# Nanobody side chains against an ArpU family regulator

The surface we are looking at is mostly helical, a patch of nonpolar side chains set among charged and polar ones. It belongs to our target, an ArpU family phage transcriptional regulator from Erysipelotrichales, and a nanobody covers it.

The target sequence: MKGTNTLTFKQKQAVVKSLFKQYHRAKLRLYCLENMNYYPQVSTSVIKETKNQYKKSMAERLNSGIEDKDELKSLISSFEMIIKALSHDSQLIIVNEYVEQKENEWWVDYYSRATYYRLKTRALEEFLFYVNVY

The starting nanobody: EVQLVESGGRLVRTGGSLRLSCAASGFISFNRYIGWFRQAPGKEREVVAAIDVDDGSTWHADSVKGRFTISRDNAKNTVYLQMNSLKPEDTAVYYCAAGFGDPNPEKYYVYWGQGTQVTVSS

Structure prediction before any mutation:
Amino acid sequence: MKGTNTLTFKQKQAVVKSLFKQYHRAKLRLYCLENMNYYPQVSTSVIKETKNQYKKSMAERLNSGIEDKDELKSLISSFEMIIKALSHDSQLIIVNEYVEQKENEWWVDYYSRATYYRLKTRALEEFLFYVNVY
Amino acid sequence: EVQLVESGGRLVRTGGSLRLSCAASGFISFNRYIGWFRQAPGKEREVVAAIDVDDGSTWHADSVKGRFTISRDNAKNTVYLQMNSLKPEDTAVYYCAAGFGDPNPEKYYVYWGQGTQVTVSS
């Protein structure tokens, strides 16, 4: 809370942008883990490029992949729960600018400039508030 | 990736009925509304009906109230638009969209399907 109150508008933007970079990396990595068939058969089994590397890597990679997958899902879910909890105009701003990454001026048909920046400030503050609770 | 795919649009006679389907896939857990829009030739796109995916409540535009009914099959993640008593003025491309906030303003719908053509002949 205190950190949010002391941050400038530019600092709040930078923090939120950095958080959504993590969100997007998590989504991309989860997509890759769920949709790539890179094990058609490691159980061709005799992959011994080095026996040491295969044994350690196979078990460790499988465990790491499973844990990474669950952690990725948890991170993504946390962001999306926060987004759902925002006020309506804050949702609109966060989704258009940080989830969908639309170009500047997506808002000109909906808001005056003064209203947009007022609402964006609130959107950043609401989002950061929930990040500190979660 | 959020994907919305409409189907079911076709030519139908005045007074007829038609059901449109919108299959939703991908990660849209923060979306609250799935709505149907239509755009007739030379006209602006307008919201026709919307359903709140959290509580199931529905909204219908006055121009279609009593004739069109939006519904959802939660098990299939599919939203339907049942269109009865069709009129030539219902001729349009119908779009499925997903959004949040307020079900009326188009600005709250961020994800859009490609559209399905409905033509109502005399």
């Amino acid at each position: 809370m205190k950190g949010t109150n002391t941050l400038t508008f530019k600092q709040k933007q930078a923090v939120v942008k950095s958080l959504f970079k993590q969100y997007h990396r998590a989504k991309l990595r989860l997509y890759c883990l769920e949709n790539m068939n890179y094990y058609p058969q490691v159980s061709t089994s005799v992959i011994k490029e080095t026996k040491n590397q295969y044994k350690k890597s196979m078990a460790e990679r499988l465990n790491s992949g499973i844990e990474d997958k669950d952690e990725l899902k948890s991170l993504i879910s946390s962001f999306e729960m926060i987004i759902k909890a925002l006020s309506h105009d804050s949702q609109l701003i966060i989704v258009n600018e940080y989830v969908e990454q639309k170009e500047n001026e997506w808002w000109v048909d909906y808001y005056s400039r003064a209203t947009y920046y007022r609402l964006k400030t609130r959107a950043l503050e609401e989002f950061l508030f929930y990040v500190n609770v979660y | 990736e959020v994907q919305l795919v409409e189907s079911g649009g076709r030519l139908v006679r005045t007074g007829g009925s038609l059901r449109l389907s919108c299959a939703a896939s991908g990660f849209i857990s923060f979306n609250r509304y799935i709505g149907w829009f239509r755009q007739a030739p030379g006209k602006e796109r307008e919201v026709v009906a919307a359903i709140d995916v959290d509580d199931g409540s529905t909204w219908h535009a006055d121009s279609v109230k009593g004739r069109f009914t939006i519904s959802r099959d939660n098990a299939k993640n599919t939203v339907y638009l049942q269109m009865n008593s069709l009129k030539p003025e219902d001729t349009a491309v119908y779009y499925c969209a997903a959004g949040f906030g307020d079900p009326n303003p188009e600005k709250y719908y961020v994800y859009w399907g490609q559209g399905t053509q409905v033509t109502v002949s005399s």

At the outset, the binder's CDR1 loop lays Phe30 against target Glu80, Ile83, Lys84, Val95 and Val99. In CDR2, Asp54 forms a salt bridge with target Lys84, while CDR3 spreads across the target's His88, Gln91, Leu92, Val95 and Glu100. Every structure and every effect on binding here comes from calculation, with nothing measured at the bench. Each round makes one or more swaps in the running best and is judged against it.

## Round 1: F27N

We begin in CDR1 with F27N, and predicted affinity falls. Binder Phe27 has no stable contact with the target, and the asparagine variant cannot be placed reliably, so contacts don't explain the loss. Perhaps the ring supports the loop's shape.

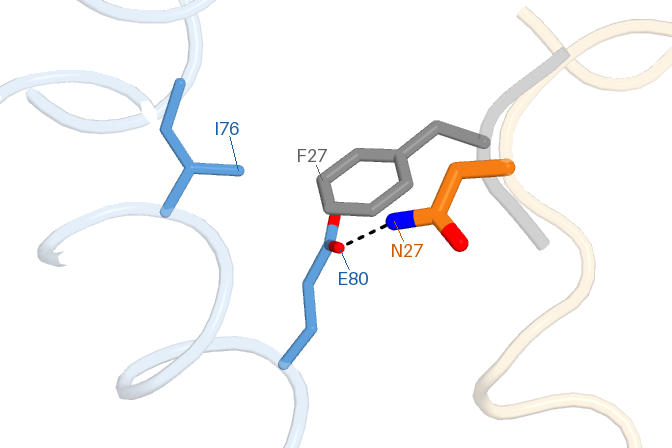
F27N is shown with target Ile76 and Glu80, the old side chain in gray, the new in orange and the target's residues in blue. Only one of the repeated predictions is pictured each time, with dashes for its possible hydrogen bonds; some don't hold up in repeat predictions, and the text doesn't count them.

## Round 2: K107L

With K107L in CDR3, computed binding drops sharply. Binder Lys107 rests against target Leu92 and Tyr110, whereas the leucine version finds no convincing position. Leucine is nonpolar like lysine's stem, so the missing ingredient may be reach or positive charge.

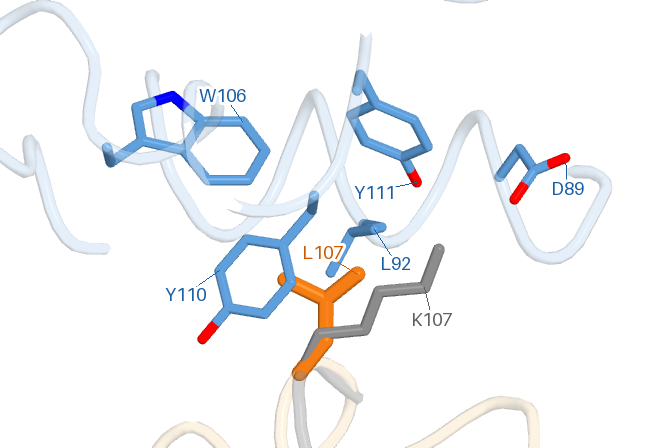
K107L appears with target Asp89, Leu92, Trp106, Tyr110 and Tyr111.

## Round 3: G101V

The CDR3 swap G101V is expected to hurt. The glycine only grazes target His88 and Gln91, and with valine the arrangement of the complex becomes uncertain. A branched side chain may crowd this spot or restrict a bend that glycine allows.

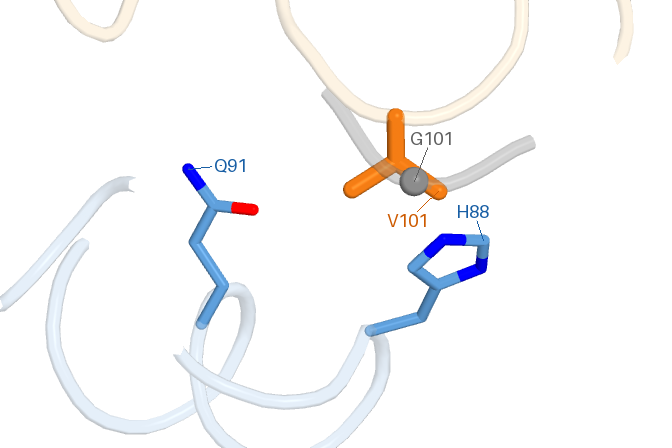
G101V is drawn beside target His88 and Gln91.

## Round 4: S29H, F30Y and Y108A

Together, S29H, F30Y and Y108A make the nanobody far less likely to bind, by the model. Binder Ser29 normally hydrogen-bonds to target Glu80 and Lys84, beside Phe30's broad contact. In CDR3, Tyr108 lies against target His88 and Leu92 and hydrogen-bonds to Asp89. The variant has no dependable placement, and we cannot divide the blame among its swaps.

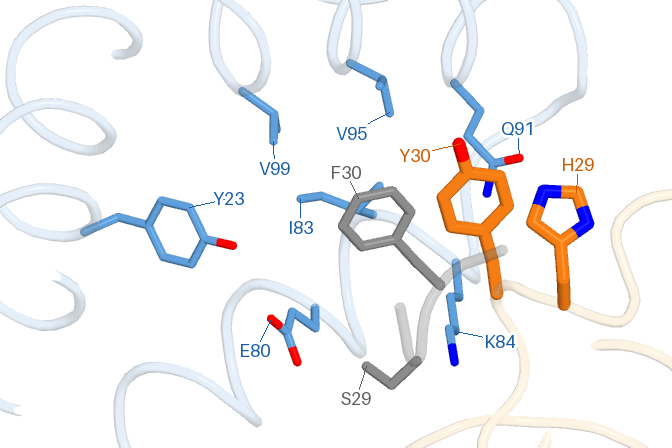
F30Y and S29H are shown with target residues including Glu80, Ile83, Lys84 and Val95.

## Round 5: V110N

Next comes V110N in CDR3, and predicted affinity rises. Binder Val110 sits against target Val95 and Glu100; asparagine trades that for a hydrogen bond to Glu100, and an amide plausibly suits this carboxylate better. Elsewhere, binder Tyr108 gains a hydrogen bond to the backbone of target His88, while binder Tyr111 stops leaning on Glu100. We carry Asn110 forward.

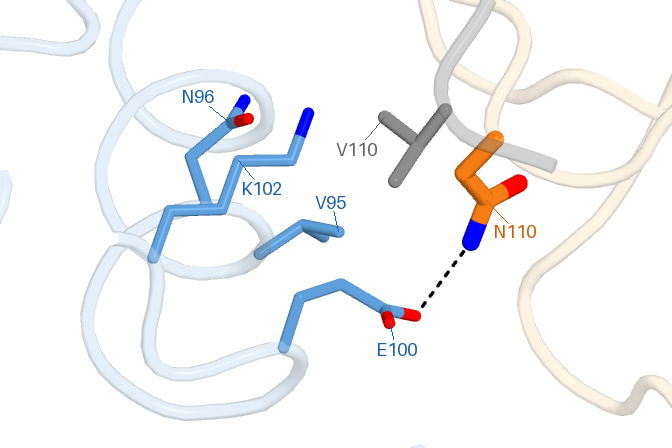
V110N appears among target Val95, Asn96, Glu100 and Lys102.

## Round 6: K107Y

The modelled interaction gets weaker with K107Y. Tyrosine meets target Leu92 and Tyr110 just as lysine does, so the contacts offer no clear cause. Both replacements tried here remove a positive charge, which may matter near target Asp89.

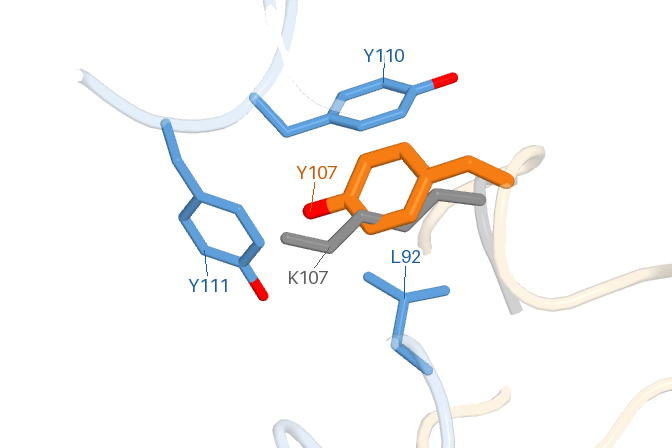
K107Y is drawn with target Leu92, Tyr110 and Tyr111.

## Round 7: F100V

F100V, also in CDR3, sends computed binding far down. The binder's Phe100 spans target Gln91, Leu92 and Val95, and the smaller valine no longer reaches Val95. Other contacts shift, including a new salt bridge from binder Lys107 to target Asp89, but in this setting they apparently cannot make up for the ring.

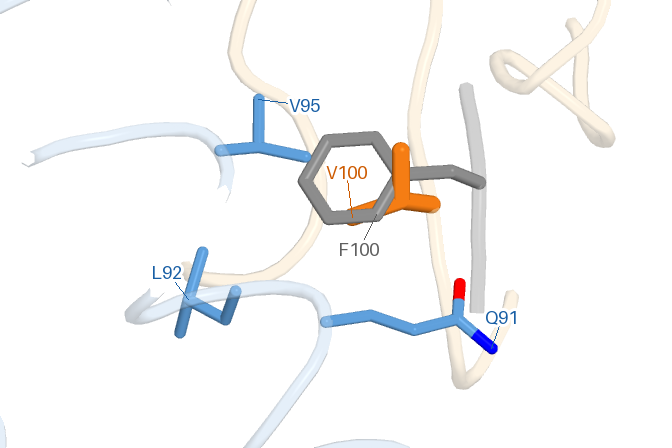
F100V is shown against target Gln91, Leu92 and Val95.

## Round 8: F30Y, R32G and F100V

When we combine F30Y, R32G and F100V, predicted affinity falls steeply. Both of these binder phenylalanines touch target Val95, and Arg32 in CDR1 lies along target Lys84. No trustworthy structure emerges for the variant. F100V is already costly alone on this background, so we learn little about its companions.

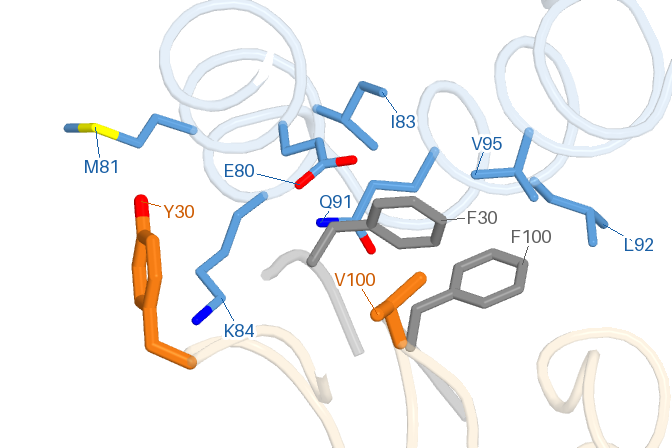
F30Y and F100V are overlaid on the earlier design's pose, with target residues including Glu80, Lys84, Gln91 and Val95.

## Round 9: F100I

F100I is expected to hurt badly. Isoleucine keeps target Leu92 and Val95 but lets go of Gln91. Hydrogen bonds from binder Gly101 to target Gln91 and from binder Asn110 to target Glu100 also vanish. With this running best, nonpolar character alone seems insufficient, and the ring's size or shape may help seat CDR3.

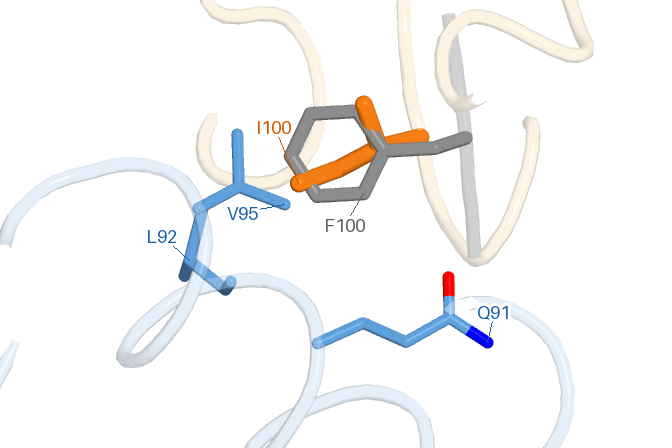
F100I appears with target Gln91, Leu92 and Val95.

## Round 10: D102T

After the CDR3 swap D102T, the nanobody is less likely to bind, by the model. Aspartate only brushes target His88, while threonine settles against it. The added contact doesn't explain the decline; the aspartate's charge or its influence on the loop may count for more.

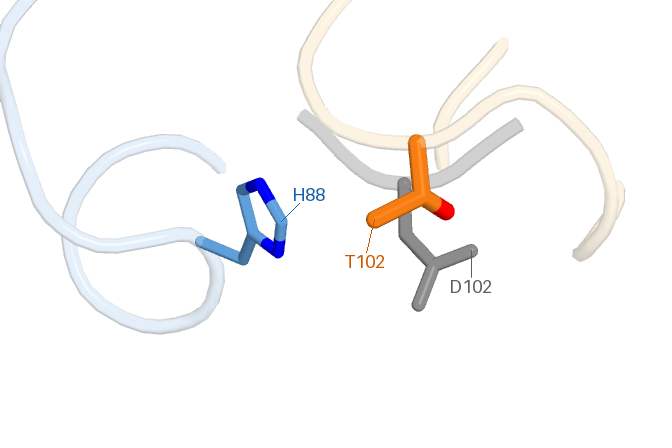
D102T is drawn next to target His88.

## Round 11: F30Y, F100V and N110A

F30Y, F100V and N110A leave the modelled interaction much weaker. They alter both binder rings that meet target Val95 and remove the amide that bonds to target Glu100. The resulting complex is too uncertain to read, and no single swap can be assigned the loss.

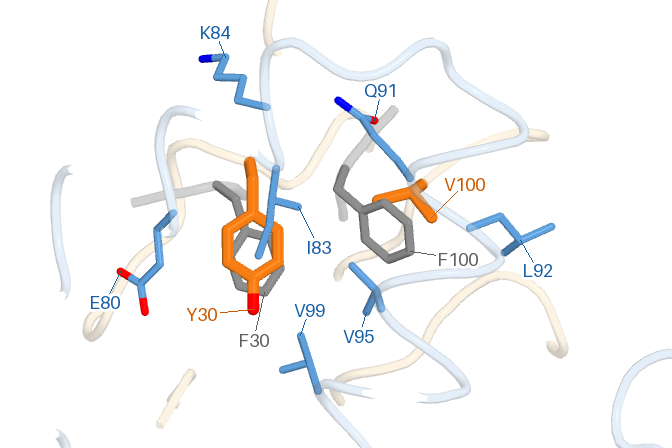
F30Y and F100V are shown with target residues including Ile83, Leu92, Val95 and Val99.

## Round 12: I28Y

Back in CDR1, I28Y makes computed binding go up substantially. Binder Ile28 has no lasting contact, whereas tyrosine reaches target Glu80 and Val99. Its neighbour Ser29 also gains a backbone hydrogen bond to Glu80. The longer, flat side chain probably puts an idle position to work, and Tyr28 joins the running best.

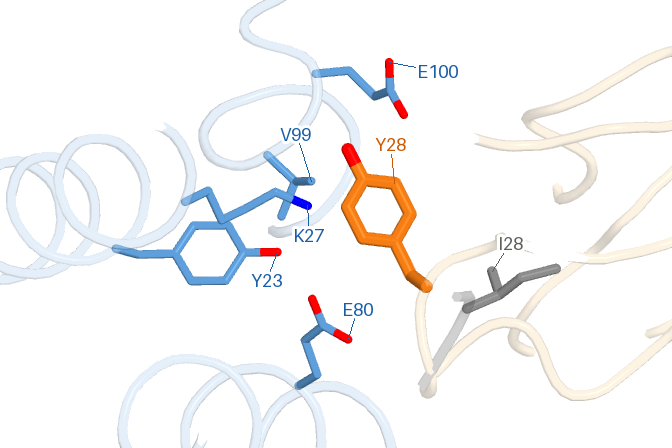
I28Y appears among target Tyr23, Lys27, Glu80, Val99 and Glu100.

## Round 13: N31I, F100V and N110V

With N31I, F100V and N110V together, predicted affinity rises. In CDR1, Ile31 just skims target Lys84, where asparagine has no regular partner. Binder Val100 retains only target Gln91 from the ring's contacts, and Val110 exchanges the hydrogen bond to target Glu100 for nonpolar contact with Val95.

Meanwhile, binder Tyr28 gains hydrogen bonds to target Lys27 and Glu100, and binder Gly101 gains a backbone hydrogen bond to target His88. Binder Arg32 eases off Lys84, and Tyr108 loses its bond to the His88 backbone. This resettling may explain why Val100 is now tolerated, though no swap earns individual credit. All three are carried forward.

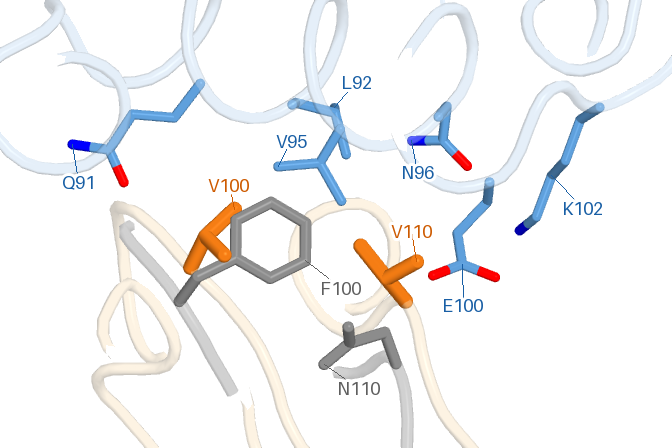
F100V and N110V are drawn with target residues including Gln91, Leu92, Val95 and Glu100.

## Round 14: R32E

Reversing a CDR1 charge with R32E is expected to hurt a great deal. Binder Arg32 now hardly meets target Lys84, and the glutamate variant has no well-defined placement. One might expect an acid to suit a nearby lysine, so the contacts leave this result unexplained.

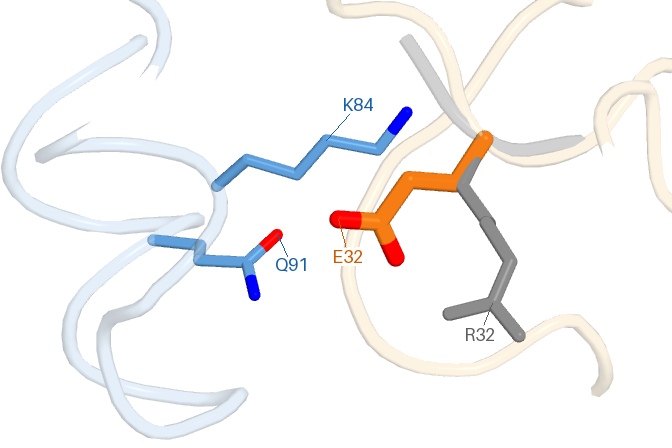
R32E is laid onto the earlier design's pose, with target Lys84 and Gln91.

## Round 15: Y28K, F30Y and V110N

The modelled interaction gets far weaker with Y28K, F30Y and V110N. Binder Lys28 still touches target Glu80 but loses tyrosine's hydrogen bonds and brings a positive charge close to target Lys27. Neither Lys28 nor Tyr30 retains contact with target Val99. Binder Asn110 keeps target Val95 and adds a hydrogen bond to Asn96. Repulsion and lost CDR1 contact are plausible causes, but this round doesn't separate them.

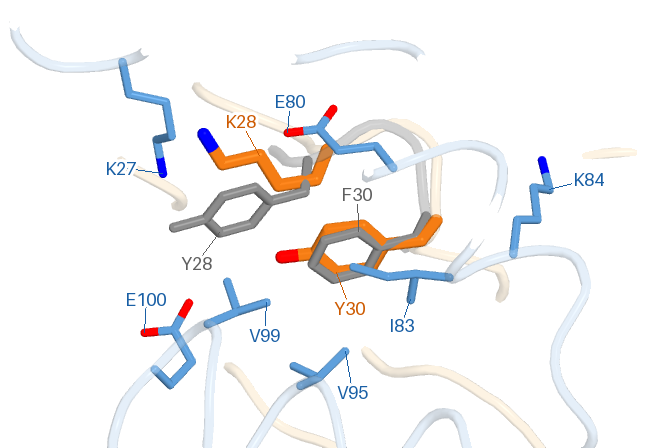
F30Y and Y28K appear with target residues including Lys27, Glu80, Val99 and Glu100.

## What this target wants from a binder

The overall best is the design from round 13, which differs from the start by I28Y, N31I and F100V, with position 110 back at valine. Its predicted affinity is far higher than the start's, and its interface is modelled with confidence.

Its sequence: EVQLVESGGRLVRTGGSLRLSCAASGFYSFIRYIGWFRQAPGKEREVVAAIDVDDGSTWHADSVKGRFTISRDNAKNTVYLQMNSLKPEDTAVYYCAAGVGDPNPEKYYVYWGQGTQVTVSS

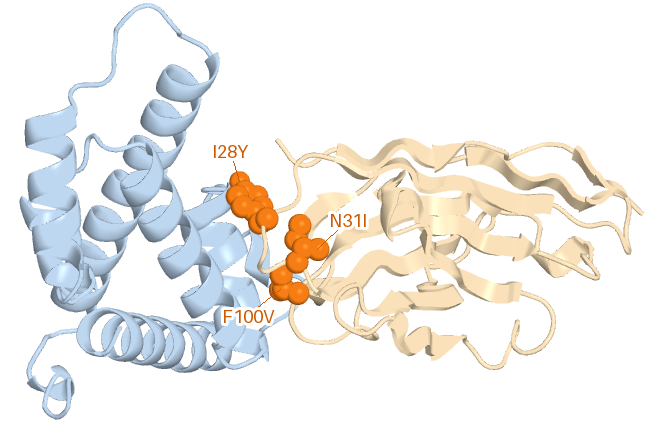
The whole final complex shows the target in pale blue, the binder in pale orange and the side chains that differ from the start as orange spheres.

In CDR1, the predictions favor aromatic side chains. Tyr28 offers a ring to target Glu80 and Val99 and hydrogen bonds to Lys27 and Glu100, while Phe30 covers the nonpolar patch of target Ile83, Val95 and Val99. Binder Ser29 and, from CDR2, Asp54 provide polar partners for target Glu80 and Lys84.

In CDR3, they favor a tiny Gly101 beside target His88 and Gln91, a long, positive Lys107 by Asp89 and Leu92, and binder Tyr108 and Tyr111 hydrogen-bonding to target Asp89 and Glu100, respectively. Binder positions 100 and 110 depend on context: phenylalanine and asparagine are preferred in single swaps, yet valines occupy both in the best combination.

The predictions argue against changing binder Lys107 to an uncharged residue, putting valine at 101 and, less certainly, placing a positive charge near target Lys27. They also favor keeping binder Phe27, Arg32 and Asp102, where the replacements tried lower computed binding even though the original side chains make little or no contact with the target.